# Learning an Acyl-CoA Transferase Surface, One Swap at a Time

The target is an acyl-CoA transferase from Paracoccaceae; the sequence shown may be only one domain of it.

Target sequence: MRKSEEVLQAFFAALEAAAPAGAEVRRNLSVPAEIPEAGVLILRDGKPGRPEGSLSGGPYLFDHRADVDVIVRDGEAPRDVTFDLLVQAVGAAVAGDRTLGGLCDWVEATAPRPVDLAEKGAGPIKAAIVEVTLSYEAPTALG

Starting binder sequence: DSEEEAKEAYEEAEEEAMEALEELIRRYLRRLEERRRRRREDDEDEDEEMESILRLLMTIYEILKRKREKLA

Co-folded model of the target and the binder:
């Protein structure tokens, strides 16, 4: 298994573990049939990027940028409340083990980038993208 | 009755959201196509960001569409 796939599988498992009960946690093109009250998290594999560090004959160093899509709606709780809970869950997945059991040198998330749905009468939906940087070493430039 | 009224209001809001998503998707597609025609390499990160936003919008649209078709 490539290092990048190991890292993505471990981070996906961390997202599943951190997500609130009832939330859908999916990967890439896997899409739920509806937005549950607890919301949706979708891990997008993203790109390993151009590696660094081959000058010394050592391993390839990657700052792999993945995305976590956060999608919520109004339900028993207002969407802003559900949104905050899901962003906190992504933060917990990152902060819970920043090395993913030693697979990464570091895992870091950025503040969510909201998508402006309100401009056209957004309805009950709130969504954002949380960029997650997975820093790891791999034996080849394939990641 | 109040349950039925809430259901109808929710479905109407979802249809409005689908219409808004269609317009946003068209807007982002138009902007992305224009930027690619300019062939500016220093804009690669902005293109990736717009592609990510477009993907998210299309995902939300697909979820709402599947729910609507399930209820039809």
């Amino acid at each position: 298994m490539r290092k990048s796939e190991e890292v993505l599988q471990a981070f996906f498992a961390a997202l599943e573990a951190a997500a609130p009960a009832g939330a859908e946690v999916r990967r890439n093109l896997s899409v739920p049939a509806e937005i549950p009250e607890a919301g949706v998290l979708i891990l997008r594999d993203g790109k390993p990027g151009r590696p660094e560090g081959s000058l010394s004959g050592g391993p390839y160093l990657f700052d792999h940028r993945a995305d976590v899509d956060v999608i919520v709606r109004d339900g028993e709780a207002p969407r802003d409340v559900t949104f905050d809970l899901l962003v906190q869950a992504v933060g917990a997945a990152v902060a819970g083990d920043r090395t993913l059991g030693g697979l990464c040198d570091w895992v870091e998330a950025t503040a969510p980038r909201p998508v402006d749905l309100a401009e056209k009468g957004a309805g009950p939906i709130k969504a954002a993208i949380v960029e997650v940087t997975l820093s790891y070493e791999a034996p080849t430039a394939l990641g | 009755d109040s349950e039925e009224e809430a259901k109808e209001a929710y479905e109407e809001a979802e249809e409005e959201a689908m219409e808004a998503l269609e317009e946003l998707i068209r807007r982002y597609l138009r902007r992305l196509e224009e930027r690619r025609r300019r062939r500016r390499e220093d804009d690669e990160d902005e293109d990736e960001e717009m592609e990510s936003i477009l993907r998210l919008l299309m995902t939300i649209y697909e979820i709402l569409k599947r729910k609507r078709e399930k209820l039809a």

Every structure and every binding outcome here is computed; nothing was measured in a laboratory.

## 1. Four swaps across two helices

Swapping Glu23 to Gly and Arg27 to Glu on the binder's first helix, with Leu57 to Ile and Thr59 to Ser on its second, would impair recognition of the target. True?

True; recognition is predicted to be badly impaired, and the baseline stays as it is. Before the swaps, Glu23 lies against target Lys120, Arg27 pairs with target Glu119, and Thr59 hydrogen-bonds to target Arg44 while touching Val31. Leu57 makes only slight contact. Afterwards the model finds no reliable placement for the binder. Gly23 leaves no side chain beside Lys120, which may contribute, but the four swaps cannot be separated.

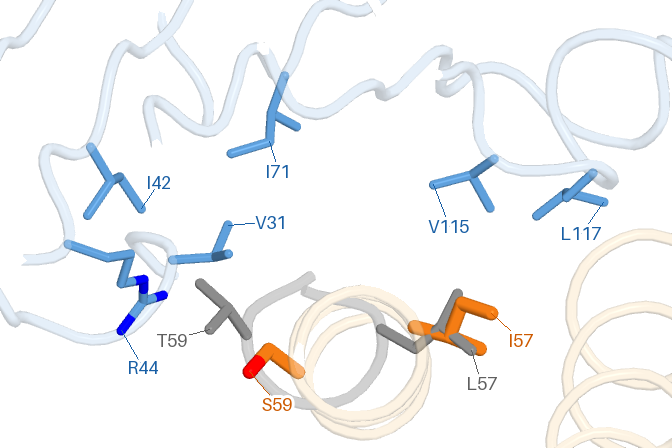
Thr59 to Ser and Leu57 to Ile near target residues Val31, Arg44, Val115 and Leu117, with the old side chains gray, the new ones orange and the target's residues blue. Dashes in these pictures mark polar contacts in a single prediction; the text counts only contacts that most of the models share.

## 2. Leu24 and Glu48

Can the variant with Leu24 to Met on the first helix and Glu48 to Asp on the second out-bind the baseline?

Yes, it is predicted to, by a plain margin, and both swaps are carried forward. Leu24 rests on target Leu117; Met24 keeps that contact and adds Lys120. Asp48 keeps the salt bridge to target Lys47 but gives up the one to Arg65. Methionine's long, flexible side chain may suit a spot shared by a greasy residue and the stem of a lysine, though the gain belongs to the pair.

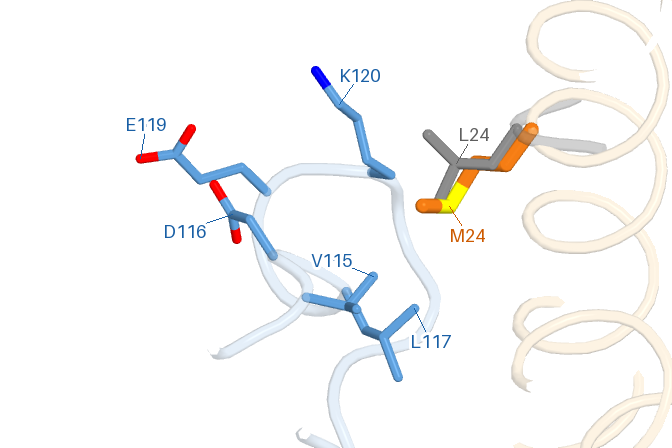
Leu24 to Met beside target residues Leu117 and Lys120.

## 3. Two acids facing arginines

State how the Asp45 to Ala and Glu49 to Ser substitutions, both on the second helix, alter the interaction between the binder and the target.

The interaction is predicted to be greatly diminished, so the baseline is unchanged. Asp45 forms a salt bridge with target Arg65, and Glu49 forms one with target Arg113. Ala45 has no steady partner; Ser49 keeps only a hydrogen bond to Arg113. Losing Asp45's negative charge opposite an arginine may explain part of the fall, but the two swaps are not tested apart.

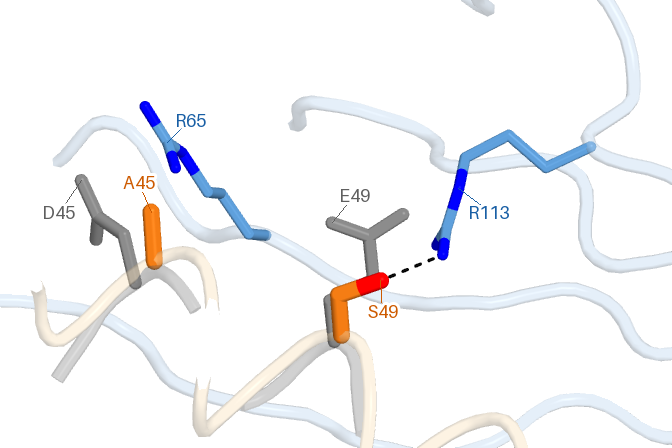
Glu49 to Ser and Asp45 to Ala near target residues Arg65 and Arg113.

## 4. Charge, bulk and a histidine

Would the variant with Arg27 to Gln on the first helix, and Asp48 to Tyr, Glu49 to Leu and Ile63 to His on the second, bind the target less well than the baseline?

Yes, much less well, according to the prediction, and nothing is carried forward. In the baseline, Asp48 pairs with target Lys47, Glu49 pairs with Arg113, and Ile63 nestles against Pro32, Glu34 and Ile35. Arg27 sits near Lys120, a like charge. The changed binder has no dependable modelled position. Histidine is more polar than isoleucine and may suit the greasy part of the 63 site poorly, but any of the four could matter.

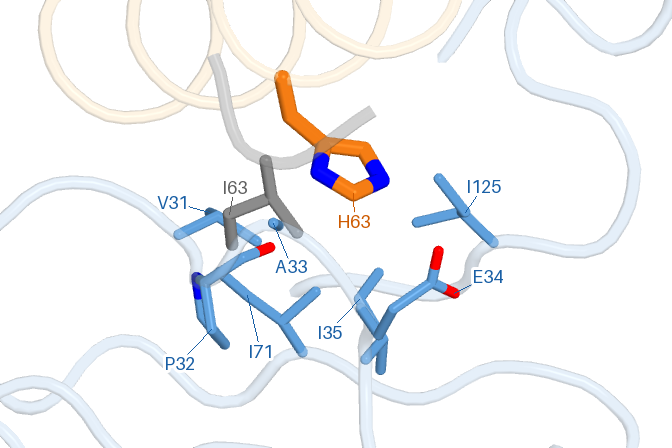
Ile63 to His near target residues Pro32, Glu34 and Ile35.

## 5. Ala20 and Ile60

Comment on whether Ala20 to Asn on the first helix with Ile60 to Leu on the second favours or disfavours binding to the target.

It is predicted to disfavour binding, plainly though not drastically, and the baseline holds. Asn20 gains a side-chain hydrogen bond to the backbone of target Lys120. Ile60 spans target Ile71 and Ile125, whereas Leu60 touches Ile71 and Leu117. Elsewhere, binder Lys67 loses its backbone hydrogen bond with target Ala33 and its contact with Glu34. Leucine's different branching may explain the lost Ile125 contact; the new polar contact at 20 evidently does not compensate.

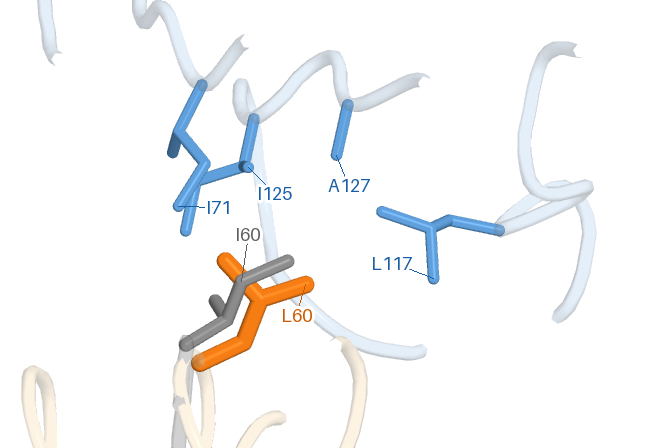
Ile60 to Leu near target residues Ile71, Leu117 and Ile125.

## 6. An aromatic at position 56

I was wondering whether you might tell me if Glu16 to Arg and Arg27 to Lys on the first helix, plus Leu56 to Phe and Glu62 to Met on the second, make this binder a weaker binder of the target.

Yes, a much weaker binder is predicted, and the swaps are dropped. Leu56 lies over target Asp69, Ile71, Val115, Ala127, Ala128 and Ile129; Phe56 keeps all of these except Ile71. Met62 contacts Val31 more firmly, but Arg16 and Lys27 find no steady partners. Nearby, Thr59 loses Val31 and Arg66 loses Ala33. Phenylalanine's extra bulk may disturb the fit around 56, although four swaps share the result.

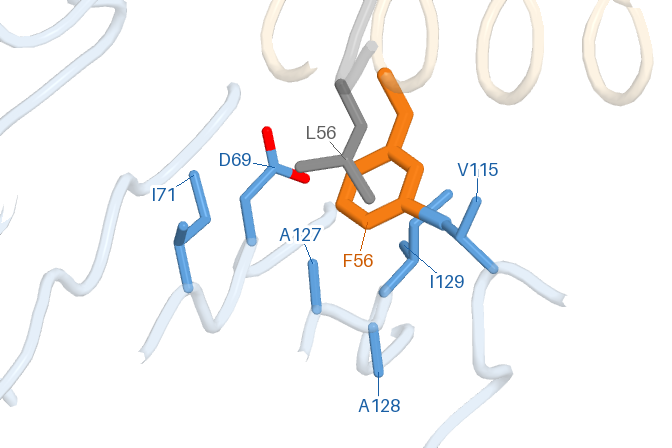
Leu56 to Phe among target residues Asp69, Ile71, Val115, Ala127, Ala128 and Ile129.

## 7. One side chain grows, another shrinks

Ala17 to Ile on the first helix, together with Leu56 to Ala on the second, would impair recognition of the target. True?

True; the prediction is a large loss of recognition, leaving the baseline in place. Ala17 rests on target Ala122, while Leu56 covers the strand residues from Ile71 to Ile129 described above. With both changed, the model no longer commits to a binding position. Alanine is far smaller than leucine, so the loss of greasy surface at 56 is a reasonable suspect, not an isolated cause.

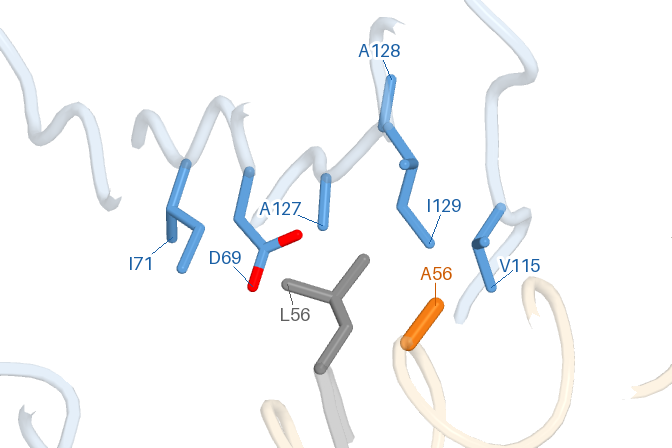
Leu56 to Ala among target residues Asp69, Ile71, Val115, Ala127, Ala128 and Ile129.

## 8. Ile60 and Lys67

Can the variant with Ile60 to Phe and Lys67 to Ser, both on the second helix, out-bind the baseline?

No, it is expected to fall far short, and the baseline remains. Ile60 fits against target Ile71 and Ile125. Lys67 lies on Glu34, and its backbone hydrogen-bonds with Ala33. The altered binder cannot be placed with confidence. Phenylalanine may be too bulky for the 60 site, but losing lysine's length and charge at 67 could also contribute.

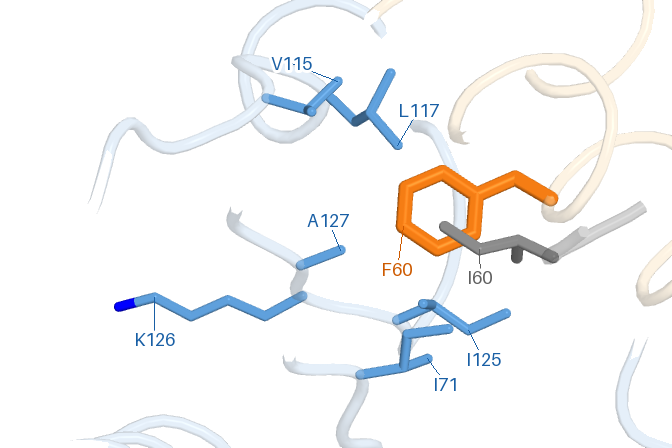
Ile60 to Phe near target residues Ile71 and Ile125.

## 9. Four positions along the second helix

State how the Asp45 to Pro, Asp48 to Ala, Leu56 to Asn and Ile63 to Trp substitutions alter the interaction between the binder and the target.

The interaction is predicted to be severely diminished; none of the four is kept. The baseline has Asp45 paired with target Arg65, Asp48 with Lys47, Leu56 on the strands, and Ile63 against Pro32, Glu34 and Ile35. No trustworthy arrangement emerges after the swaps. Asparagine puts a polar group where leucine met mostly greasy neighbours, a likely handicap, but the set gives no way to apportion blame.

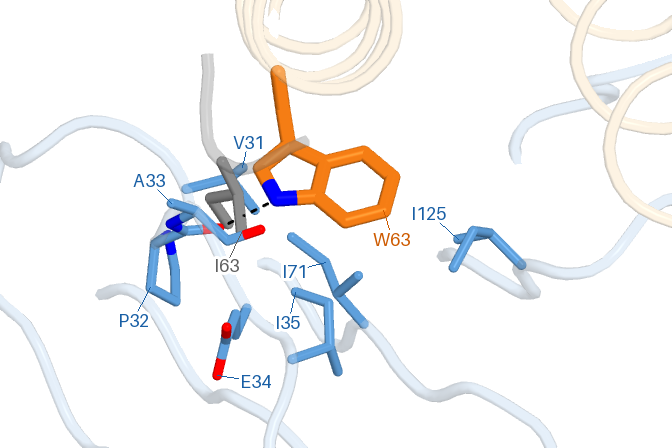
Ile63 to Trp near target residues Pro32, Glu34 and Ile35.

## 10. Longer side chains at 52 and 62

Would the variant with Ser52 to Gln and Glu62 to Tyr, both on the second helix, bind the target less well than the baseline?

Yes, far less well, the prediction says, so the baseline stands. Yet the swapped residues gain contacts: Gln52 keeps the hydrogen bond to target Asp67 and adds one to Arg113, while Tyr62 sits more firmly on Val31. Against that, Thr59 loses Val31, and Lys67 loses both Ala33 and Glu34. These contacts do not clearly explain so large a drop.

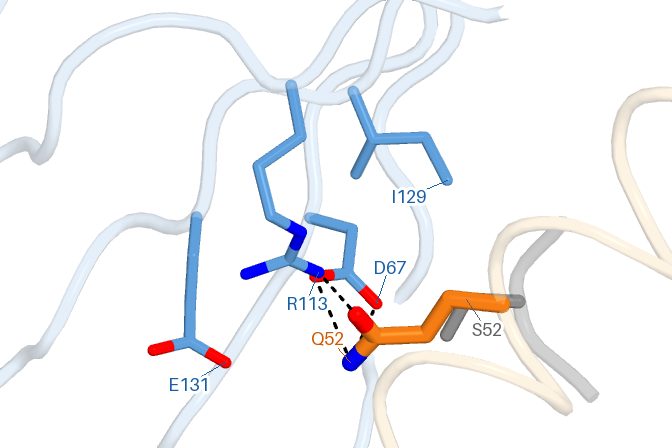
Ser52 to Gln near target residues Asp67 and Arg113.

## 11. Gln52 in other company

Comment on whether Arg27 to Ala on the first helix, with Asp48 to Gly, Ser52 to Gln and Ile53 to Val on the second, favours or disfavours binding to the target.

It is predicted to do neither: binding is about the same, and the baseline is retained. Ala27 and Gly48 have no steady contacts, so the salt bridge to target Lys47 is gone, as is Asp45's to Arg65. Gln52 again hydrogen-bonds to Asp67 and Arg113, and Val53 still rests on Val115. The added polar contact may offset lost charge pairing. Gln52 therefore looks unlikely to explain the previous candidate's fall by itself.

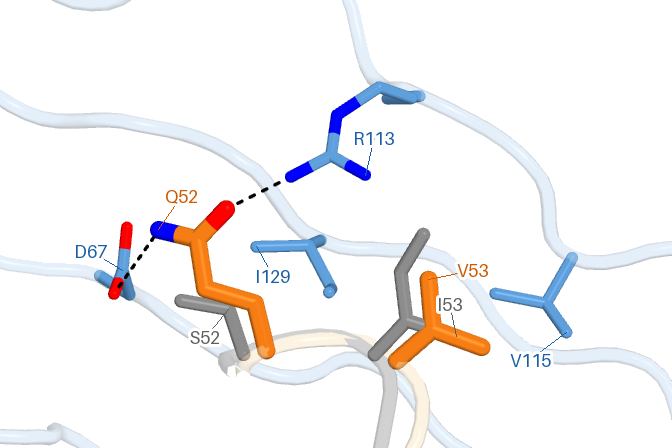
Ser52 to Gln and Ile53 to Val near target residues Asp67, Arg113 and Val115.

## 12. Met56 and Leu67

I was wondering whether you might tell me if Leu56 to Met and Lys67 to Leu, both on the second helix, make this binder a weaker binder of the target.

Yes, a weaker binder is predicted, by a plain margin, and the baseline is untouched. Met56 keeps most of leucine's neighbours but loses target Ile129. Leu67 retains the backbone hydrogen bond with Ala33 but leaves Glu34. Arg55 gains a salt bridge to Asp69, while Ser52 loses its bond to Asp67. Leucine cannot offer lysine's positive charge near Glu34, a possible part of the cost.

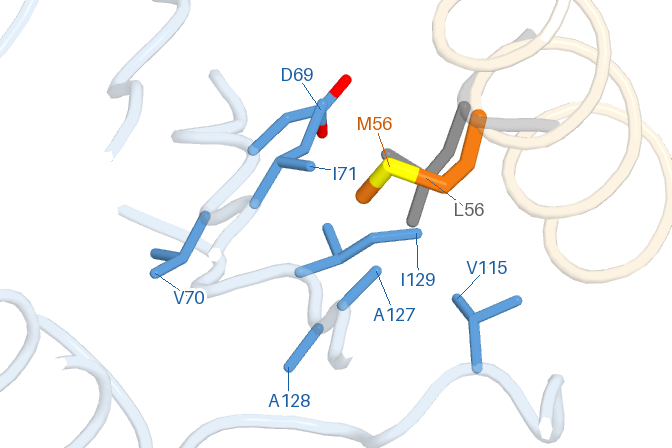
Leu56 to Met among target residues Asp69, Ile71, Val115, Ala127, Ala128 and Ile129.

## 13. Small trims and a lost arginine

Ala13 to Ser, Glu16 to Asp and Leu21 to Ala on the first helix, with Arg55 to Met on the second, would impair recognition of the target. True?

True; recognition is predicted to be plainly impaired, and the baseline continues. Ser13 touches target Pro124 more firmly, Asp16 loses a slight contact with Gly121, and Ala21 still only grazes Leu117. Met55 stays on Arg44 and adds Leu29. It removes a like charge near Arg44, but also the positive charge that can pair with Asp69, as the previous candidate shows. That trade may be unfavourable.

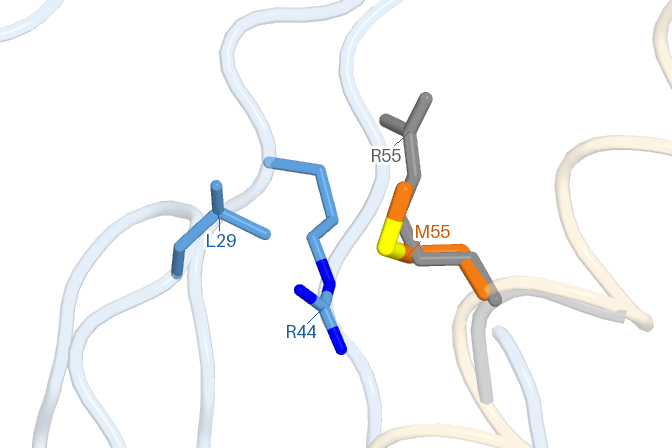
Arg55 to Met near target residues Leu29 and Arg44.

## 14. Reshaping the greasy face

Can the variant with Tyr10 to Ile on the first helix, and Leu56 to Phe, Ile60 to Val and Ile63 to Val on the second, out-bind the baseline?

No, it is predicted to fall far short, and all four are discarded. Tyr10 brushes target Arg73; Leu56, Ile60 and Ile63 together cover strand residues and the loop around Pro32. The new binder yields no convincing modelled complex. Valine is smaller than isoleucine, so two sites may be left underfilled, but the separate effects are unknown.

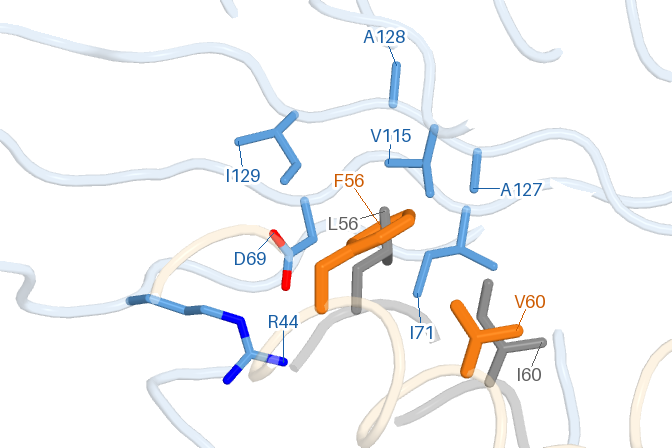
Leu56 to Phe and Ile60 to Val near target residues Asp69, Ile71, Val115 and Ala127.

## 15. Ile17 and Glu27

State how the Ala17 to Ile and Arg27 to Glu substitutions, both on the first helix, alter the interaction between the binder and the target.

The interaction is predicted to be plainly enhanced, and both swaps join the baseline. Ala17 reaches only target Ala122; Ile17 also covers Pro124 and Ile125. Glu27 has no steady contact, though it removes a positive charge near Lys120. Ile17's larger greasy surface probably helps. Its presence here also shifts suspicion for candidate 7 towards Leu56 to Ala.

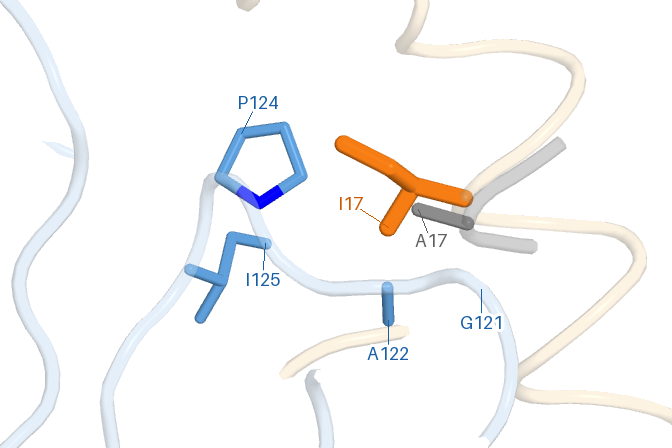
Ala17 to Ile near target residues Ala122, Pro124 and Ile125.

## 16. The start of the first helix

Would the variant with Glu3 to Ile and Ala6 to Arg on the first helix, and Glu49 to Arg and Met50 to Ile on the second, bind the target less well than the baseline?

No, it is predicted to bind plainly better, and all four swaps are carried forward. Residues 3 and 6 previously have no steady contacts. Now Ile3 meets target Glu76, while Arg6 lies on Asp74, Ala77 and Pro78, its side chain hydrogen-bonding to the backbone of Gly75 and Glu76. Arg49 sits near Arg113, a like charge, and Ile50 touches nothing steadily. Arg6's positive charge probably suits this acidic loop.

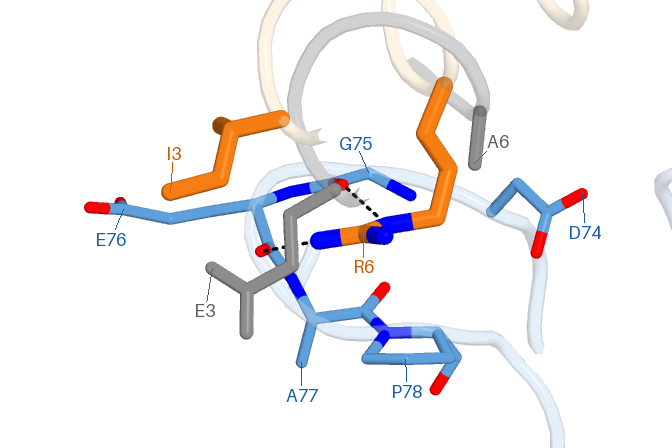
Ala6 to Arg and Glu3 to Ile near target residues Asp74, Gly75, Glu76, Ala77 and Pro78.

## 17. Arg39 and Arg66

Comment on whether Arg39 to Gly in the loop between the helices, with Arg66 to Leu on the second helix, favours or disfavours binding to the target.

It is predicted to favour binding, by a plain margin, and both swaps enter the baseline. Residue 39 has no steady contact before or after. Leu66 loses arginine's hydrogen bond to the backbone of target Val31 but stays on Ala33. Elsewhere, Glu27 now pairs with Lys120. A greasy leucine may suit Ala33 well, though the pair shares the credit.

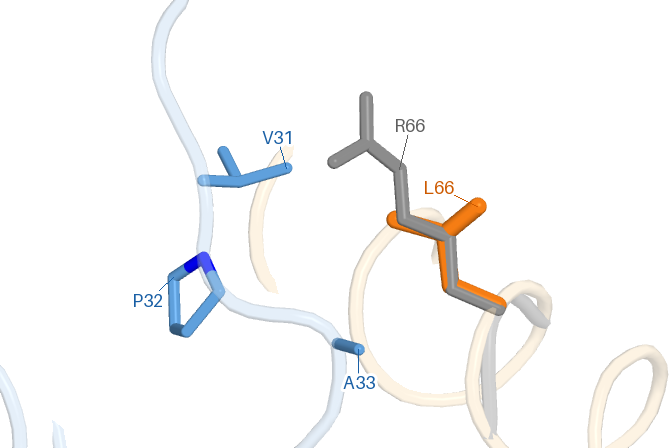
Arg66 to Leu near target residues Val31 and Ala33.

## 18. Tyr10 and Leu21

I was wondering whether you might tell me if Tyr10 to His and Leu21 to Ala, both on the first helix, make this binder a weaker binder of the target.

Yes, a much weaker binder is predicted, and the baseline is kept. Tyr10 rests on target Arg73 and Ile125; His10 has no steady contact. Ala21, like Leu21, barely reaches Leu117. Ile3 also loses Glu76, and Arg6 loses Asp74 and the backbone of Gly75. Histidine's smaller, more polar ring may be a poor replacement for tyrosine here.

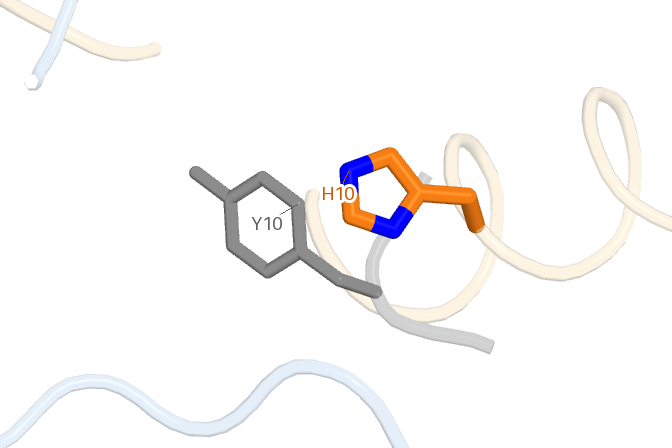
Tyr10 to His, with the old binder laid onto the new pose and no target residue close enough to be drawn.

## The strongest design and its lessons

The best design overall is the baseline set by candidate 17, predicted to bind far better than the start.

Final binder sequence: DSIEERKEAYEEAEEEIMEALEEMIREYLRRLEERRRRGREDDEDEDDRIESILRLLMTIYEILKLKREKLA

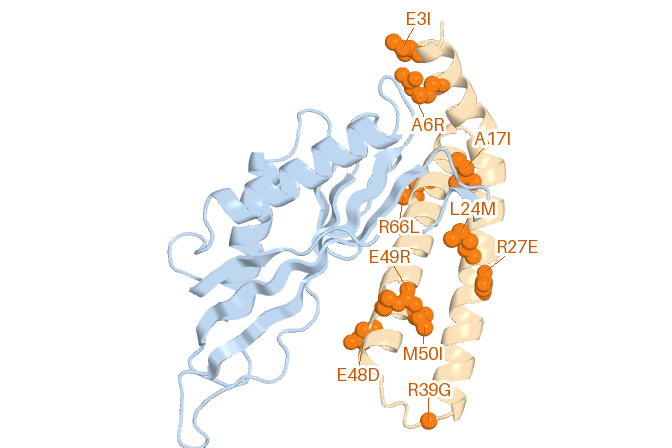
The whole final complex, with the target pale blue, the binder pale orange and the side chains that differ from the start shown as orange spheres.

What does this target want from a binder? The predictions favour a greasy core on the second helix: Leu56 over the strands, Ile60 against Ile71 and Ile125, and Ile63 by the Val31 to Ile35 loop. Every replacement tried at these three positions belongs to a losing candidate, whether smaller, polar or aromatic, though always alongside other swaps. Keeping them is the cautious choice.

On the first helix, they favour Ile17 against Ala122, Pro124 and Ile125, Met24 on Leu117 and Lys120, and Tyr10 on Arg73 and Ile125. Near the acidic loop at Asp74 to Glu76, an arginine at 6 looks useful, with Ile3 alongside.

Charge should match its surroundings. Glu27 can pair with Lys120, Asp48 with Lys47, and Arg55 with Asp67 and Asp69. Lys67 suits Glu34, and both its replacements appear in losing candidates. Yet not every charge pair is essential: candidate 11 loses two and holds level.

Avoid trimming or adding polarity to the greasy core, and do not assume that more contacts mean better predicted binding. Since most swaps were tested in groups, these are leads for single-swap tests, not settled rules.